# What does an arsenite methyltransferase ask of an antibody?

Our target is arsenite S-adenosylmethyltransferase from Bacteroidota, possibly just one domain of it: MIFKALRSNMDVDDSVFDDIYPSKIKQLAERHWTPVHVAKMAAEYLVESPMDKVLDIGAGAGKFCLVGASCTQGMFYGVEQRESLVELSNGLAEKHQVHNVAFIHGNIDEICFSYYDAFYFGIWS

Our starting binder is an antibody Fv: VH: QVQLQESGPGLVKPSQTLSLTCSFSGFSISTYNSGSGWIRQPSGKGLEWLAHIGYAGYKYYNPSLKSRLTISKDTSKNQVSLKITSVTAADTAVYFCAHVQKGIHPEYYWGQGTLVTVSS VL: DIQMTQSTSSLSASVGDRVTITCRASQSIGNYLNWYQQKPGKAVKLLIYYANNLQSGVPSRFSGSGSGTDYTLTISSLQQEDFATYFCQQFNYDTATFGQGTKLEIK

The site spans a target helix carrying Glu87, Asn90 and Glu94, the following loop from Gln97 to Asn100, and neighbors such as Arg7 and Tyr77. Antibody residues take the prefix H: (heavy) or L: (light), target residues take none, and numbering is sequential along each chain.

Every structure and binding effect here is computed, not measured. Each variant is built on the best design so far, the template, and compared with it.

## The helix and the light-chain rim

If we make H:Ser34→Arg and H:Gly57→His, does binding suffer? Yes, it is predicted to. The backbone of H:Gly57 hydrogen-bonds to Glu94, whereas histidine only grazes it, and the arginine finds no steady partner. Glycine may permit a turn that suits Glu94, though either swap could be responsible.

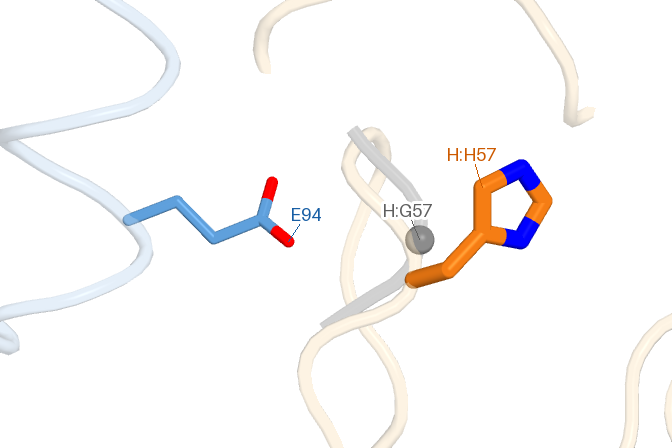
H:Gly57→His beside Glu94, with the old side chain gray, the new one orange and the target blue. These views use one predicted model apiece and draw its polar contacts as dashes; the text counts only contacts that most of the models share.

Can a variant with H:Tyr55→Ser and L:Tyr32→Phe out-bind the template? Yes, in the prediction it can, and it becomes the template. Serine keeps the backbone bond to Glu94 but gives up tyrosine's contacts with Glu87, Asn90 and Gly91. Phenylalanine still rests against His99 and Asn100, without the hydroxyl's hydrogen bonds. Perhaps the lost bonds never repaid the cost of stripping water from polar groups.

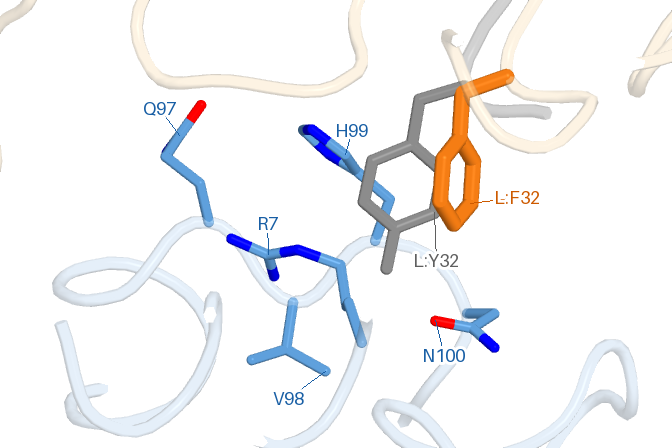
L:Tyr32→Phe with target Arg7, His99 and Asn100.

With L:Asn31→Gln and L:Asn92→Tyr, should we expect the binder to improve? Yes, improvement is expected, and both swaps carry forward. The longer L:Gln31 lies against Met51, where asparagine only brushed Gln73, while L:92 remains marginal. Elsewhere, H:His52 gains a hydrogen bond to Gln97, so the benefit may be partly indirect.

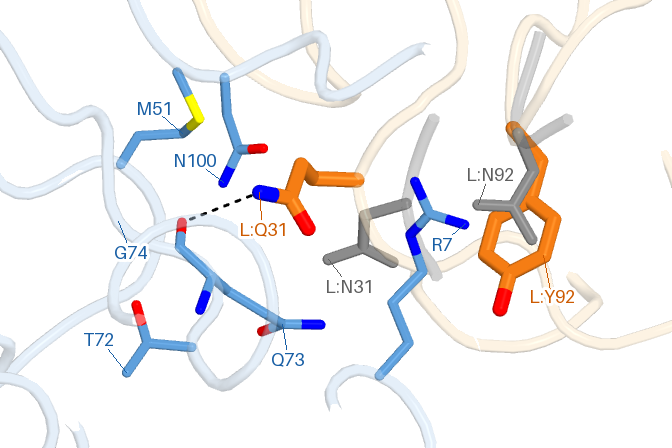
L:Asn31→Gln and L:Asn92→Tyr with target Arg7, Met51 and Gln73.

## The heavy chain around Glu94 and Gln97

Do H:Ala56→Trp and H:Tyr60→Asn improve the fit? No, predicted binding worsens. Tryptophan adds packing along Asn90, Gly91 and Glu94. Asparagine still meets Gln97 but loses tyrosine's bonds to the Glu94 and Lys95 backbone, and H:Asn33 lets go of Ala102 and Phe103. New contact in one place may be unsettling another.

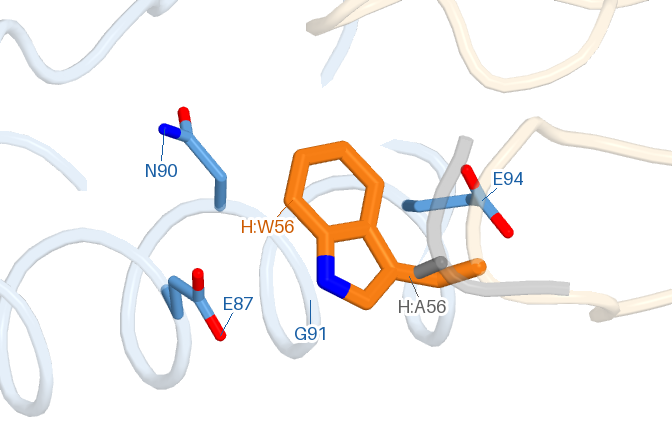
H:Ala56→Trp with target Glu87, Asn90, Gly91 and Glu94.

How, do H:Gly57→Asp and H:Tyr58→Asn change binding? They erode predicted binding severely. Both original residues offer backbone bonds to Glu94, and the tyrosine lies across Glu94 and Lys95. The variant cannot be placed reliably, so we can only suspect charge repulsion, a strained turn or the missing ring.

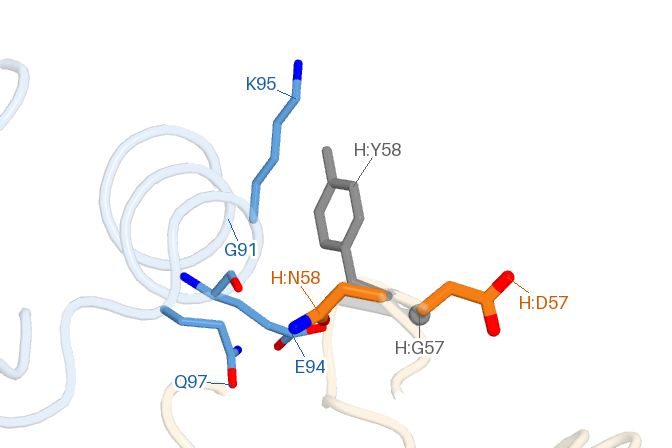
H:Gly57→Asp and H:Tyr58→Asn, laid onto the template's pose near Glu94 and Lys95.

If we make H:Tyr60→Phe alone, does binding suffer? No, modelled binding actually improves, giving us a new template. Removing the hydroxyl removes the bonds to the Glu94 and Lys95 backbone, and the ring now leans on Lys95 as well as Gln97. This isolated swap suggests that the hydroxyl costs more than its bonds return.

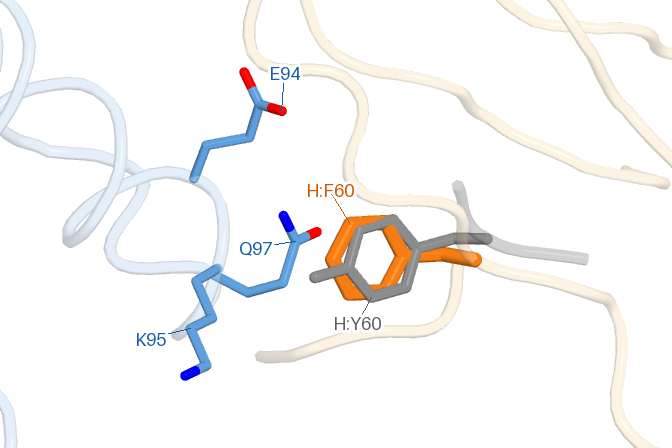
H:Tyr60→Phe with target Glu94, Lys95 and Gln97.

Can the H:Gly35→Phe variant out-bind the template? No, the prediction is a tie, so glycine stays. The ring reaches Glu94 and Gln97 where glycine has no lasting contact, but H:Tyr58 loses touch with Gly91. Gain and loss may cancel.

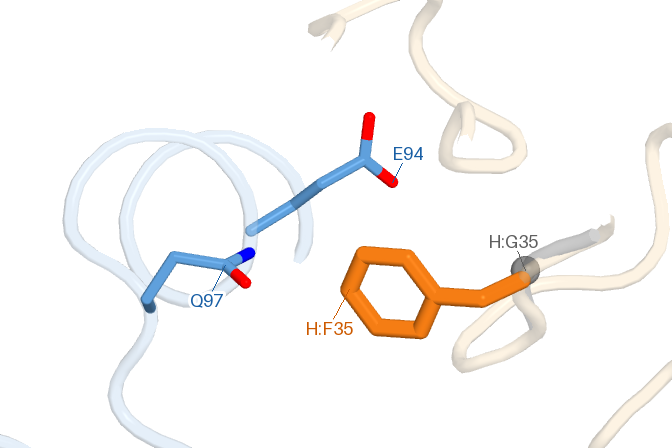
H:Gly35→Phe with target Glu94 and Gln97.

If we introduce H:Phe60→Trp and L:Tyr93→Thr, should we expect improvement? No, expect a decline. Tryptophan keeps Gln97 and trades Lys95 for Glu94. Threonine loses tyrosine's packing against Lys4 and Arg7 and its backbone bond to His99. That loss is a plausible cause, although the swaps are not separated.

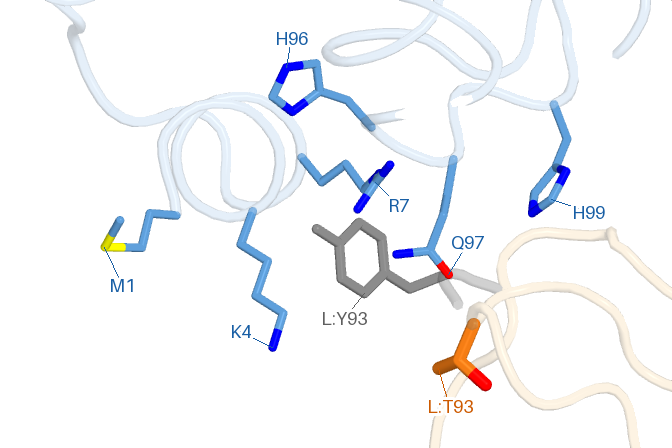
L:Tyr93→Thr with target Lys4, Arg7, Gln97 and His99.

## Around Gln73 and the His99 loop

Does L:Gly30→Asp improve complementarity? No, computed binding is essentially unchanged, and the template stands. Glycine skims Gln73, and aspartate only skims Gln73 and Arg7. An acid near an arginine does not guarantee a salt bridge.

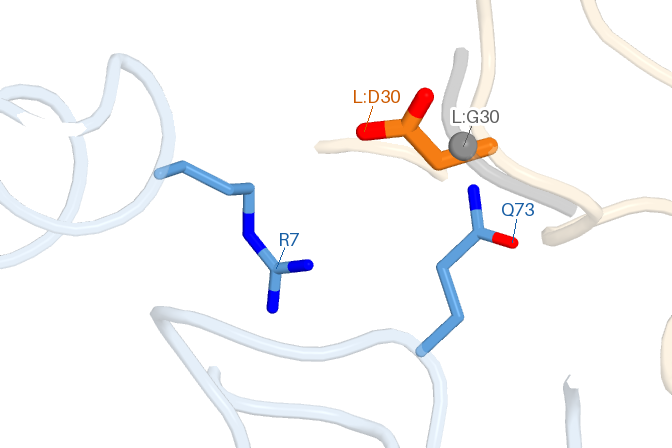
L:Gly30→Asp with target Arg7 and Gln73.

What do H:Gly54→Asp and L:Phe32→Trp do to binding? They sharply weaken it in the prediction, leaving no trustworthy arrangement to inspect. In the template, H:Gly54 sits just beside Glu94 and L:Phe32 rests on His99 and Asn100. The acid might repel Glu94, or the larger ring might crowd the loop.

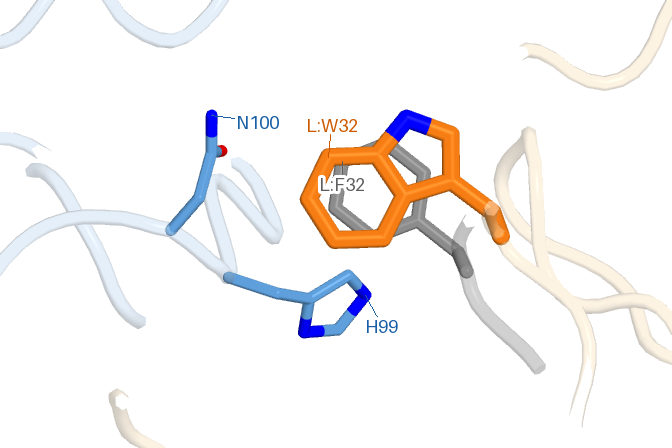
L:Phe32→Trp with target His99 and Asn100.

Would binding suffer with L:Gln31→Tyr and L:Phe32→Thr? No, it is predicted to hold steady, and we keep the template. L:Gln31 now sits against Pro50, and tyrosine extends that contact to Met51 and Gln73. Threonine abandons His99 and Asn100, so one swap may be paying for the other.

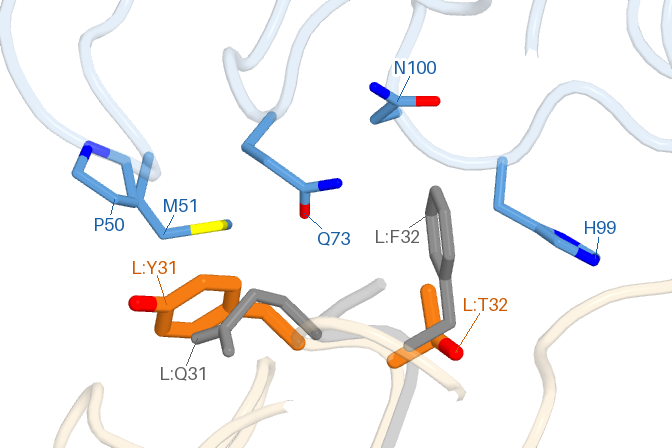
L:Gln31→Tyr and L:Phe32→Thr with target Pro50, Met51, Gln73, His99 and Asn100.

Can H:Phe60→Gln beat the template? No, the two are predicted to tie, and phenylalanine stays. Glutamine loses Lys95 but still lies against Gln97. An aromatic ring therefore seems optional here, and hydrophobicity alone is unlikely to explain phenylalanine's advantage over tyrosine.

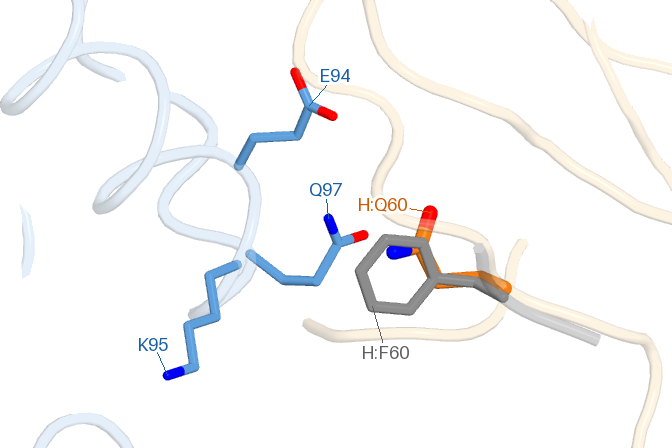
H:Phe60→Gln with target Glu94, Lys95 and Gln97.

Should we expect a better binder from H:Gly54→Arg and L:Phe91→His? No, expect a steep decline. L:Phe91 holds His99 through packing and a backbone bond, while the variant's placement is too uncertain to read. Variants with either charge at H:54, beside Glu94, now fare badly. That hints at a need for glycine's size or flexibility, but each also carries a light-chain swap.

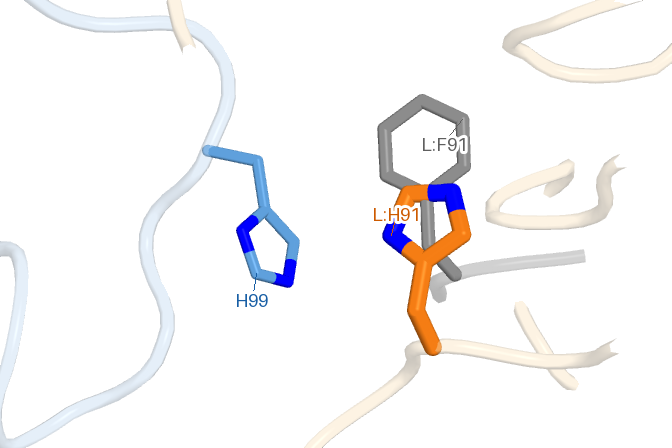
L:Phe91→His with target His99.

## From Gln97 and Arg7 to Asn90

Do H:Phe60→Glu and L:Asp94→Leu make the surfaces more complementary? No, modelled binding is far worse. Both positions already touch Gln97, and both now hydrogen-bond to it, the leucine through its backbone. However, L:Tyr92 loses its backbone bond to Arg7, and L:Tyr93 loses its hold on Lys4 and His99. A disturbed light-chain loop, or an acid near the target's Glu94, could explain the drop.

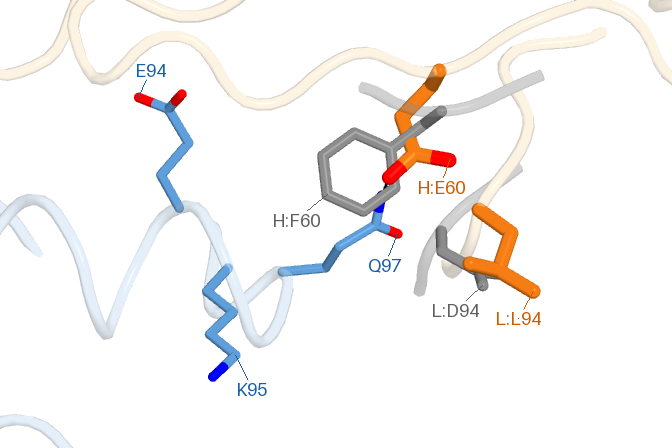
H:Phe60→Glu and L:Asp94→Leu with target Glu94, Lys95 and Gln97.

How does binding respond to H:Tyr58→Leu and L:Tyr93→Glu? It is predicted to erode greatly. Leucine keeps Glu94 and Lys95 but misses Gly91. Glutamate forms a salt bridge with Arg7 in place of tyrosine's packing against Lys4 and Arg7. Apparently the charge pair cannot make up for losing one or both broad rings.

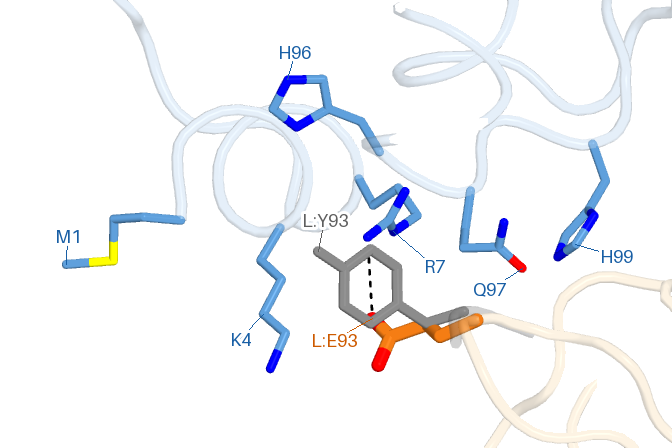
L:Tyr93→Glu with target Lys4, Arg7 and His99.

If we make H:Ser55→Asp and L:Asn53→Thr, does binding suffer? No, predicted binding improves, and both swaps are kept. Aspartate retains the backbone bond to Glu94 and adds a hydrogen bond to Asn90, which H:Tyr32 and H:Asn33 now also engage. L:53 only brushes Met51, before and after. The network around Asn90 may outweigh the like charge near Glu94, though neither swap is tested alone.

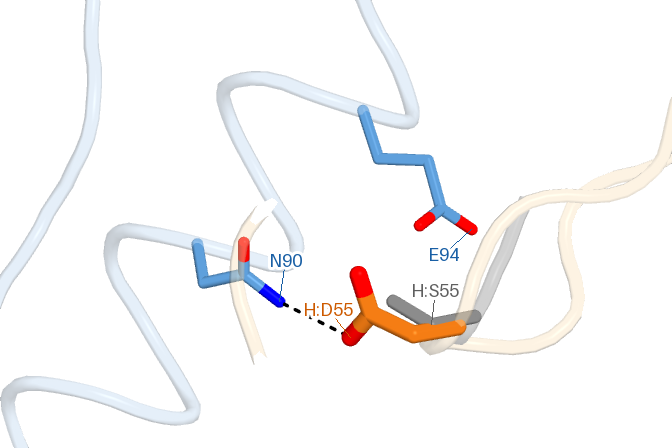
H:Ser55→Asp with target Asn90 and Glu94.

## The whole interface

That variant is the best overall, with a confidently modelled interface and far better predicted binding than the start. It differs by H:Asp55, H:Phe60, L:Gln31, L:Phe32, L:Thr53 and L:Tyr92.

Its sequence is: VH: QVQLQESGPGLVKPSQTLSLTCSFSGFSISTYNSGSGWIRQPSGKGLEWLAHIGDAGYKFYNPSLKSRLTISKDTSKNQVSLKITSVTAADTAVYFCAHVQKGIHPEYYWGQGTLVTVSS VL: DIQMTQSTSSLSASVGDRVTITCRASQSIGQFLNWYQQKPGKAVKLLIYYANTLQSGVPSRFSGSGSGTDYTLTISSLQQEDFATYFCQQFYYDTATFGQGTKLEIK

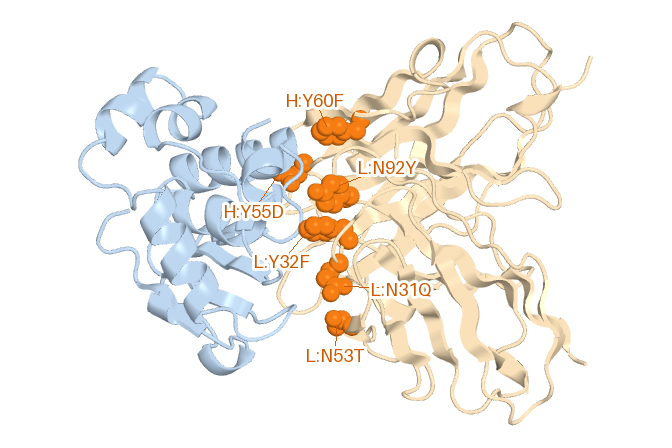
The final complex, with the target pale blue, the binder pale orange and the changed side chains as orange spheres.

So what does this target want? At the helix, the predictions favor a loop from H:55 to H:58 that offers its backbone to Glu94, with glycine at H:54 and H:57, a small H:56 and tyrosine at H:58. A short hydrogen-bonding side chain at H:55 joins H:Tyr32 and H:Asn33 around Asn90. At H:60, phenylalanine or glutamine suits Gln97.

Around His99, the favored design uses the rings of L:Phe32 and L:Phe91, while L:Tyr92 and L:Tyr93 cover Arg7 and Lys4. H:Lys102 and L:Tyr50 also bond to the His99 backbone, and H:Ile104 sits among Tyr77, Tyr115 and Tyr116, though no variant tests those three binder positions.

The predictions discourage replacing the glycines at H:54 and H:57, trading broad aromatic contact for a salt bridge, and keeping a hydroxyl merely because it makes hydrogen bonds. Most of this rests on paired swaps, so the evidence for a single position is firmest at H:60.